An isoleucine on a loop, directly beside an aspartate, gives a hydrophobic landmark to an acidic site on the target, a YbaK/aminoacyl-tRNA synthetase-associated domain-containing protein from Bacillota. The binder is a 123-residue nanobody. Nothing here is measured: all structures and effects on binding are computed.

Target sequence: MTPYEQVKSKLDELNISYDMVEHPPVYTMEEADKYIEGKVGIRTKSLFLTDNKKRRYYLVFMDDDKRLDMKQFGEIIGEKHLKFASENLLMEKLGLKPGFVSIFGLLNNTQKDVQVYFEKDIVSDIPLTFHPNDNTKTMFIGMDDLKKFLNSLGFSYHVVSI

Starting nanobody: EVQLVESGGGLVQPGRSLTLSCAASGFTIGDYYMGWYRQAPGKQRELVAAIVRRYTSYADSVKGRFTISRDNAKNSIYLQMNSLRPEDTALYYCAILEFKYRVGLITEMYYYWGQGTQVTVSS

Structure prediction before any mutation:
């Protein structure tokens, strides 16, 4: 199965409905947005972070038009030396390349060692946008359904104000 | 403390328009998620329209007919309802999603609800 087919199969198993748009490969939400213009959904970005010395891993979701304050986030979660994860670490933990980072990469996190954070402004009854592990597709899916997805995989999540 | 007061409901004929208002007090609505929900007799409450920051969303049944808006100067949201149909008859509620924090970490998420305003569409 392709990475997308694995995502679809899991969501079908959970009876989760979603909307989706197919488009050429994109590497930023700004690029994707021109293909999904006019469709309702919070334009998210996905940030994969690590603490070099402690081998801790964080997947942070926020509105694409906000900027992550790494120092502030580190203070909230108690990490002094947060960094963006390397391409190799992204592939190891989430099975994804740069530009593909998505909540659905957690299907590949078999060690269950990635900590999940949502920034408060994307937590609502308005659908979120994510690639389904395939940067030629943008999926629109509700927060309650994403919680169900995380739960089914054995992940918890946190909500932060940053 | 936090209060949401809906107004603008009433009895109207099919095809007519109404504007609902939701005025907030006890806090500044800012960019918070706010939504219009409705509940018809014998049915579950359903989301009609929502707004958070720059985003809006609508139920399929009202797309193209209803428009949600926010006026931060008046600390209010509105629902413009055009081309009303009998199936739009319901009690309409305004809601806001608020968060409680501990050192930037969200510990609780809670909806505050208004009392509702009745919309009745009948010939």
């Amino acid at each position: 199965m392709t990475p997308y087919e694995q995502v679809k199969s899991k969501l079908d198993e959970l009876n989760i409905s979603y909307d989706m748009v197919e488009h050429p490969p994109v590497y930023t939400m700004e690029e994707a947005d021109k293909y999904i213009e006019g469709k309702v959904g919070i334009r998210t970005k996905s940030l994969f972070l690590t603490d070099n010395k402690k081998r801790r891993y964080y997947l942070v979701f926020m509105d694409d038009d906000k900027r992550l304050d790494m120092k502030q986030f580190g203070e909230i979660i108690g990490e002094k030396h947060l960094k963006f994860a390397s391409e190799n670490l992204l592939m190891e933990k989430l099975g994804l390349k740069p530009g593909f980072v998505s909540i659905f990469g957690l299907l590949n996190n078999t060690q269950k060692d990635v900590q999940v954070y949502f920034e408060k402004d994307i937590v609502s009854d308005i659908p979120l946008t994510f690639h389904p592990n395939d940067n030629t597709k943008t999926m629109f899916i509700g927060m309650d359904d994403l919680k169900k997805f995380l739960n089914s995989l054995g992940f918890s999540y946190h909500v932060v104000s940053i | 403390e936090v209060q949401l007061v809906e107004s603008g409901g009433g009895l109207v004929q099919p095809g007519r328009s109404l504007t609902l208002s939701c005025a907030a007090s006890g806090f500044t609505i800012g960019d918070y998620y706010m939504g219009w929900y409705r509940q018809a007799p014998g049915k579950q409450r359903e989301l009609v329209a929502a707004i958070v920051r720059r985003y809006t969303s609508y139920a399929d049944s009202v797309k193209g007919r209803f428009t949600i808006s926010r006026d931060n100067a008046k600390n209010s949201i509105y629902l413009q309802m055009n081309s009303l149909r009998p199936e739009d008859t319901a009690l309409y509620y305004c809601a806001i999603l608020e968060f409680k924090y501990r050192v930037g970490l969200i510990t609780e998420m809670y909806y505050y609800w208004g009392q509702g305003t009745q919309v009745t569409v009948s010939s």

Numbering is sequential along each chain and follows no antibody scheme. Each trial modifies the incumbent, the best binder so far.

## Trial 1: position 101

The substitution p.Tyr101Leu replaces a CDR3 tyrosine that rests against target Ser161. The predicted result is, in short, far worse. The nanobody adopts a different pose, with Leu101 only grazing target Ser17, Ile141, Gly142 and Asp145. A purely hydrophobic side chain may suit this position poorly.

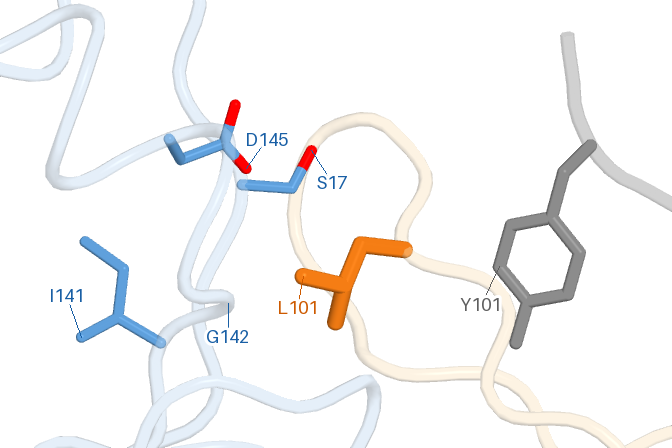
The p.Tyr101Leu site, with the old binder laid onto the new pose, the old side chain gray, the new one orange, and target Ser17, Ile141, Gly142 and Asp145 blue. Each close-up shows one of several predicted models, with close polar atoms joined by dashes; the text counts only contacts that most of the models share.

## Trial 2: positions 103 and 106

Before p.Val103Leu + p.Ile106Phe, Val103 brushes target Ile76, while Ile106 packs against target Val159 and Val160 and forms a backbone hydrogen bond with Val159. Predicted affinity decreases relative to the incumbent. Neither new residue holds a steady contact. Phenylalanine may be too bulky beside this strand, although its effect is not isolated.

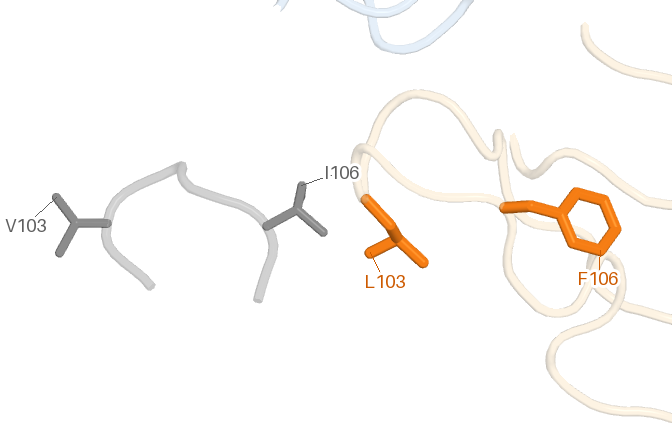
The p.Val103Leu + p.Ile106Phe sites, with the old binder superposed on the new pose and no target residue near enough to draw.

## Trial 3: position 52

In CDR2, p.Val52Leu lengthens a side chain lying against target Ile126. The likely reading is a gain in modelled affinity. Leu52 keeps the same partner, and its longer reach may give closer hydrophobic packing. This variant becomes the incumbent.

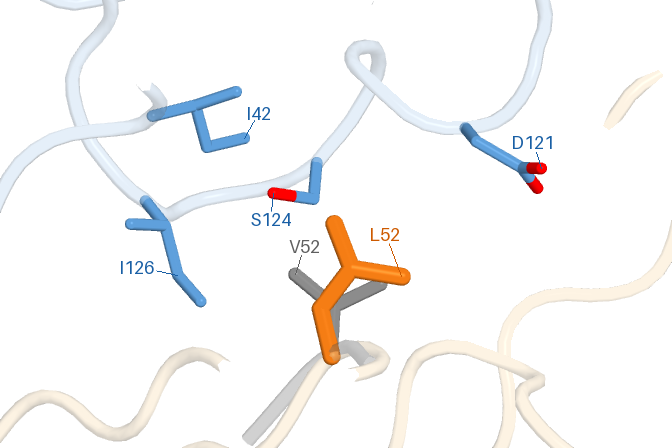
The p.Val52Leu site with target Ile42, Asp121, Ser124 and Ile126.

## Trial 4: position 54

The substitution p.Arg54Tyr replaces an arginine that forms salt bridges with target Asp63 and Asp65. In a word, the prediction is worse. Tyr54 offers only a hydrogen bond to Asp65, and binder Arg53 loses its contacts with target Lys66 and Asp121. A neutral ring probably complements these carboxylates less well than a positive charge.

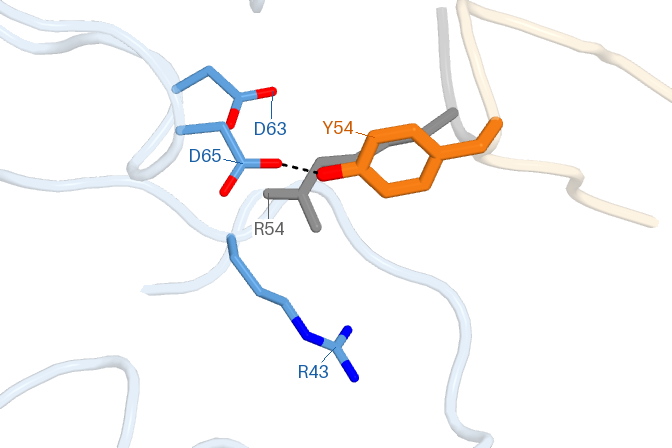
The p.Arg54Tyr site with target Arg43, Asp63 and Asp65.

## Trial 5: positions 55 and 103

In p.Tyr55Asn + p.Val103Ile, the outgoing tyrosine lies against target Gly41, Ile42 and Asp63 and hydrogen-bonds to Asp63 and the Arg43 backbone, while the valine grazes target Ile76. Computed affinity falls below that of the incumbent. Asn55 retains only the Ile42 contact, and Ile103 remains peripheral. The shorter reach at position 55 is the likelier cause.

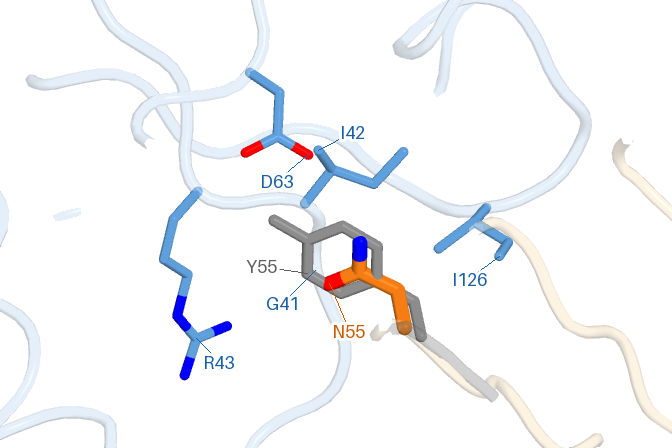
The p.Tyr55Asn site with target Gly41, Ile42, Arg43 and Asp63.

## Trial 6: positions 33 and 55

The pair p.Tyr33Trp + p.Tyr55Phe removes the hydroxyl from that same tyrosine and enlarges Tyr33 of CDR1, which covers target Ser124, Asp125 and Ile126 and hydrogen-bonds to Asp125. The model points to a large loss of affinity. No reliable pose emerges, so new contacts cannot be assigned. Crowding at 33 and lost hydrogen bonding at 55 are both plausible.

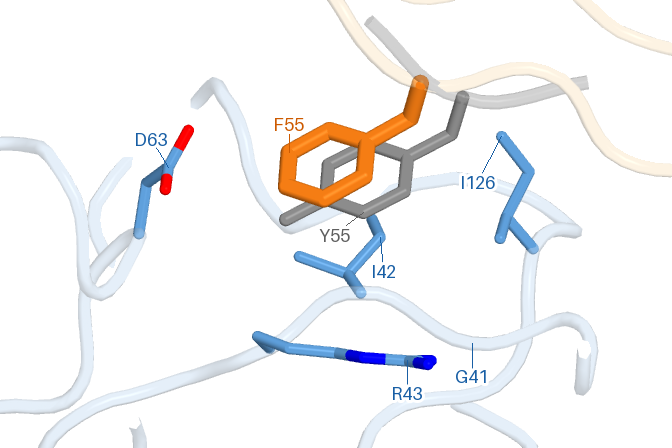
The p.Tyr55Phe site with target Gly41, Ile42, Arg43 and Asp63.

## Trial 7: position 104

The substitution p.Gly104Asn adds a side chain where the binder backbone hydrogen-bonds to that of target Ser161. The predicted effect is best summarized as neutral. Asn104 keeps this bond, adds another to the Ser161 backbone and meets target Ile76. The extra contacts bring no evident advantage, and glycine stays.

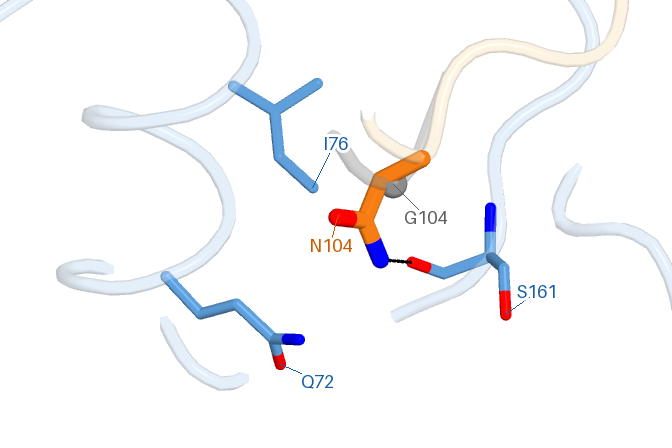
The p.Gly104Asn site with target Gln72, Ile76 and Ser161.

## Trial 8: positions 106 and 111

The pair p.Ile106Val + p.Tyr111His shortens the isoleucine on target Val159 and Val160 and replaces a tyrosine hydrogen-bonded to target Asp125. Predicted affinity is roughly maintained. Val106 keeps its packing and backbone bond with Val159 but loses Val160, and His111 scarcely reaches Asp125. The lost contacts appear dispensable, but neither substitution is carried forward.

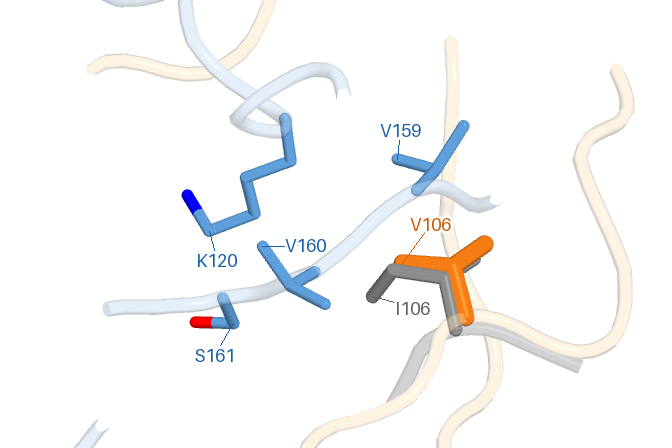
The p.Ile106Val site with target Lys120, Val159, Val160 and Ser161.

## Trial 9: position 53

The arginine replaced in p.Arg53Asn forms salt bridges with target Asp63, Asp65 and Asp121 and lies against Lys66. The result reads as a large loss of predicted affinity. Asn53 only skims Asp121, and binder Tyr55 no longer packs against Asp63. A short, neutral amide presumably cannot span this acidic cluster.

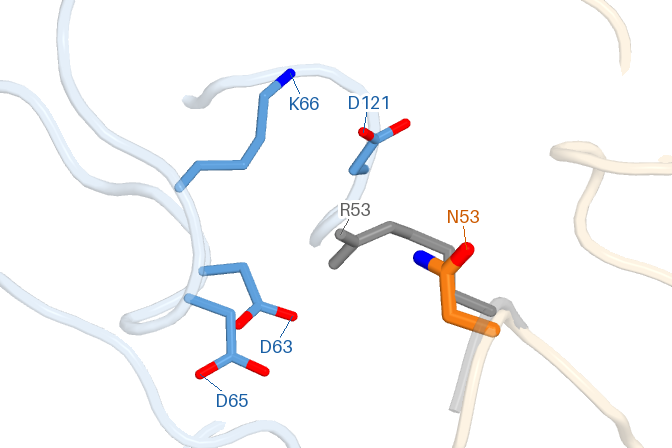
The p.Arg53Asn site with target Asp63, Asp65, Lys66 and Asp121.

## Trial 10: positions 33 and 54

The pair p.Tyr33Ile + p.Arg54Ser replaces the ring over target residues 124 to 126 and the arginine paired with target Asp63 and Asp65. Put briefly, the prediction is far worse. The model cannot place the nanobody with confidence. Lost aromatic packing and lost charge may both contribute.

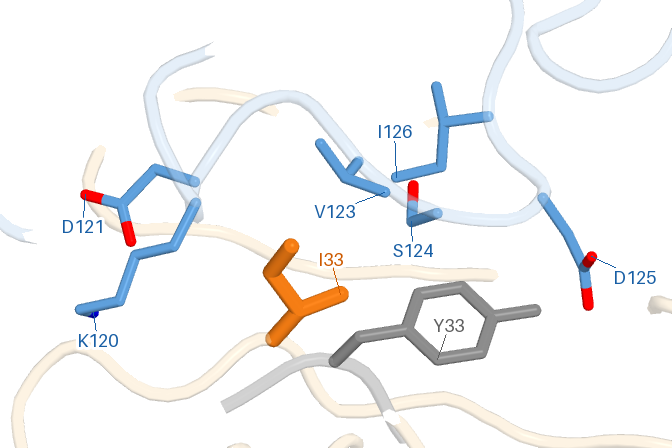
The p.Tyr33Ile site with target Val123, Ser124, Asp125 and Ile126.

## Trial 11: positions 57 and 103

Before p.Ser57Ala + p.Val103Lys, the serine lightly touches target Val40 and Ile126, and the valine grazes target Ile76. Predicted affinity increases over the incumbent. Ala57 settles against Ile126, while Lys103 still makes only glancing contact. A small nonpolar group may suit Ile126 better than a hydroxyl, but the credit cannot be apportioned. Both substitutions are carried forward.

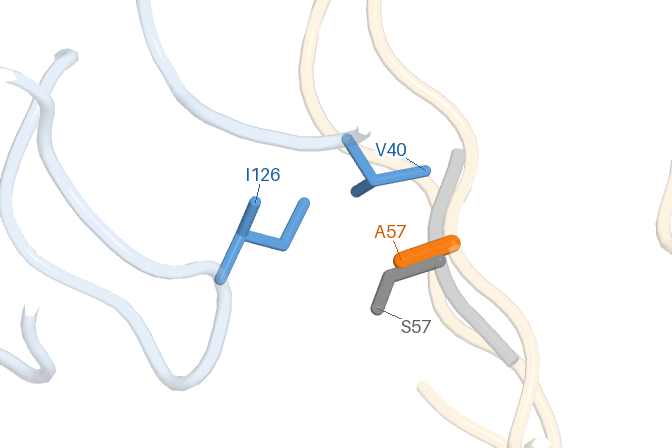
The p.Ser57Ala site with target Val40 and Ile126.

## Trial 12: position 52

The substitution p.Leu52Val returns the leucine against target Ile126 to its starting identity. The computation suggests a loss of affinity. Val52 still touches Ile126, so the partner alone does not explain the difference. As in trial 3, leucine probably fills the space better.

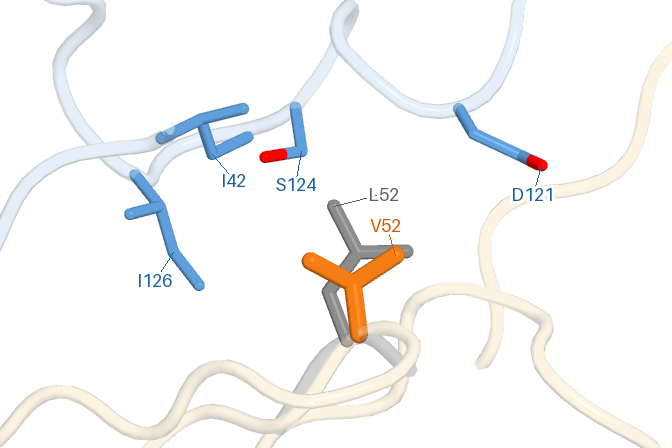
The p.Leu52Val site with target Ile42, Asp121, Ser124 and Ile126.

## Trial 13: positions 54 and 57

The pair p.Arg54Met + p.Ala57Arg alters the arginine bridging target Asp63 and Asp65 and the alanine against target Ile126. In sum, the predicted outcome is much worse. Met54 hardly contacts Asp65. Arg57 meets target Val40 and hydrogen-bonds to the Asp125 backbone, while binder Ala50 loses Ile126. Both the missing salt bridges and the disturbed packing could be responsible.

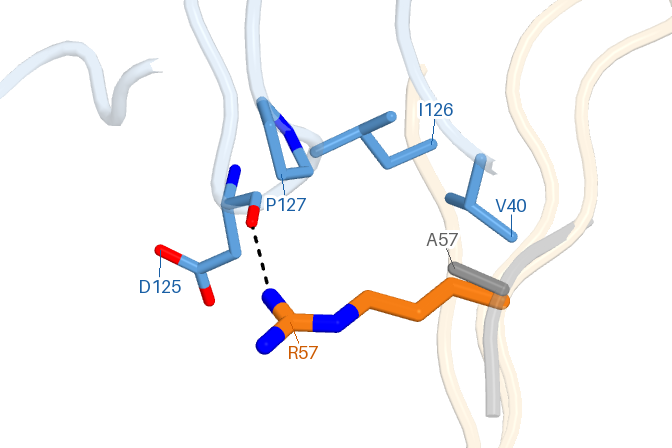
The p.Ala57Arg site with target Val40, Asp125, Ile126 and Pro127.

## Trial 14: position 104

The substitution p.Gly104Ile replaces the glycine whose backbone pairs with target Ser161. Modelled affinity drops sharply from that of the incumbent. Ile104 lies against target His158 and Val159 without the Ser161 bond, although binder Arg53 gains packing against target Asp63. Since asparagine is tolerated, this position may need a backbone shape that β-branched isoleucine disfavors.

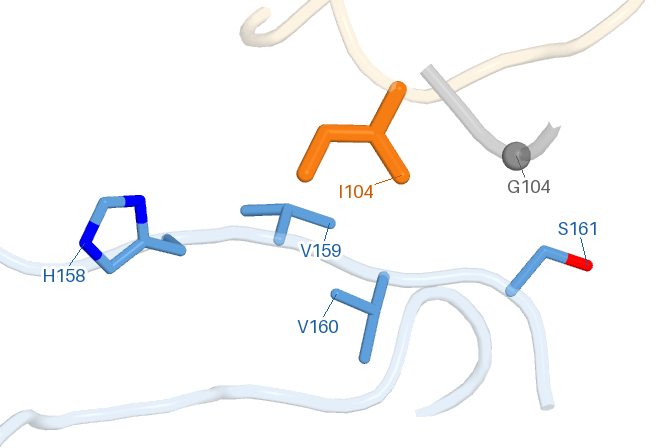
The p.Gly104Ile site with target His158 to Ser161, the old binder superposed on the new pose.

## Trial 15: position 106

The substitution p.Ile106Glu puts a carboxylate where isoleucine contacts target Val159 and Val160. The probable reading is a loss of computed affinity. Glu106 keeps the packing and backbone bond with Val159 but loses Val160. Binder Met109 also leaves Val159, though Tyr33 and Phe99 of the binder gain contacts. Charge probably suits this nonpolar surface poorly.

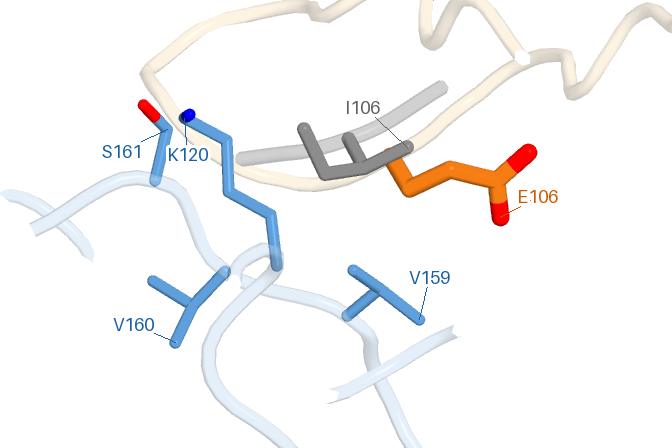
The p.Ile106Glu site with target Lys120, Val159, Val160 and Ser161.

## Trial 16: position 101

The tyrosine replaced in p.Tyr101Glu has no stable target contact in the current incumbent. In a word, the prediction is better. Glu101 hydrogen-bonds to target Ser161, while binder Phe99 and Leu105 gain packing against target Val123 and Ile76, respectively. A hydrogen-bond acceptor, which leucine lacks, may help seat CDR3 when carried on a flexible side chain. This variant becomes the incumbent.

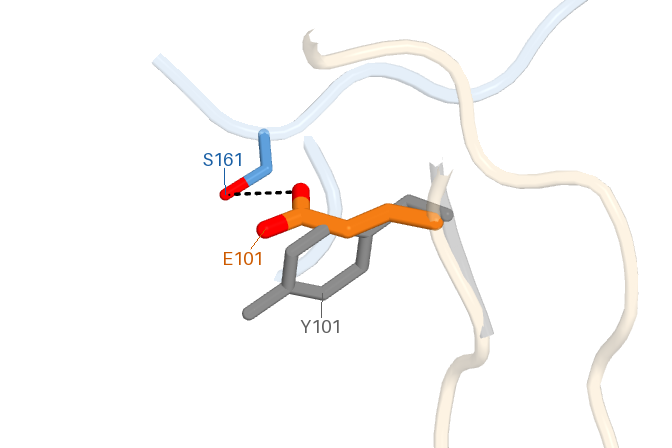
The p.Tyr101Glu site with target Ser161.

## Trial 17: positions 103 and 106

Before p.Lys103Trp + p.Ile106Trp, the lysine brushes target Ile76, and the isoleucine contacts target Lys120, Val159 and Val160, with a backbone bond to Val159. Predicted affinity decreases greatly. Trp103 finds no steady partner, and Trp106 only skims target His158 and Val159. In the binder, Glu101 loses its hydrogen bond, and the contacts of Phe99 and Met109 shift. As in trial 2, bulk at 106 may prevent backbone pairing, though neither trial isolates it.

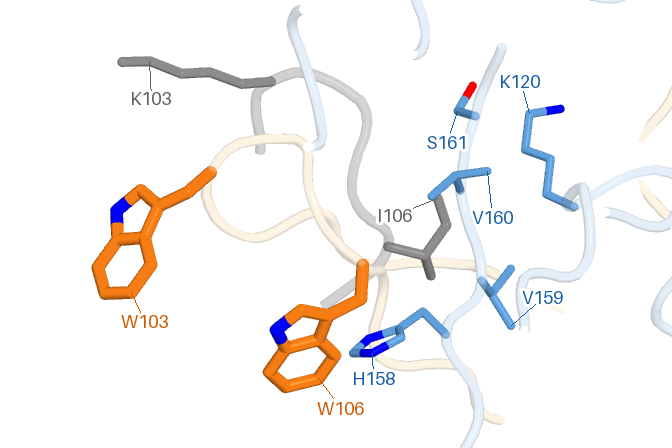
The p.Lys103Trp + p.Ile106Trp sites with target Lys120 and His158 to Ser161.

## The resulting design

The best design overall comes from trial 16 and carries p.Val52Leu + p.Ser57Ala + p.Tyr101Glu + p.Val103Lys. It is predicted to bind far better than the start, with a confidently modelled interface.

Final nanobody: EVQLVESGGGLVQPGRSLTLSCAASGFTIGDYYMGWYRQAPGKQRELVAAILRRYTAYADSVKGRFTISRDNAKNSIYLQMNSLRPEDTALYYCAILEFKERKGLITEMYYYWGQGTQVTVSS

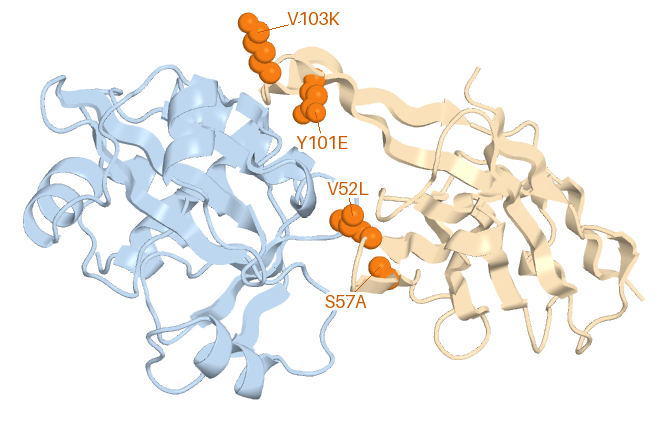
The final complex, with the target pale blue, the binder pale orange and the side chains that differ from the start as orange spheres.

The predictions favor a binder with arginines at 53 and 54, facing the acidic cluster of target Asp63, Asp65 and Asp121. Around target Ile126 they favor leucine over valine at 52 and, less certainly, alanine at 57. Binder Tyr33 and Tyr55 combine packing with hydrogen bonding and appear worth retaining, although each changes only alongside another substitution.

In CDR3, the predictions favor preserving backbone pairing with target Val159 and Ser161, with glycine or asparagine at 104 and isoleucine or valine at 106, supported by glutamate at 101. They argue against neutralizing either arginine, against leucine at 101 or isoleucine at 104, and against a carboxylate or, probably, a large aromatic ring at 106.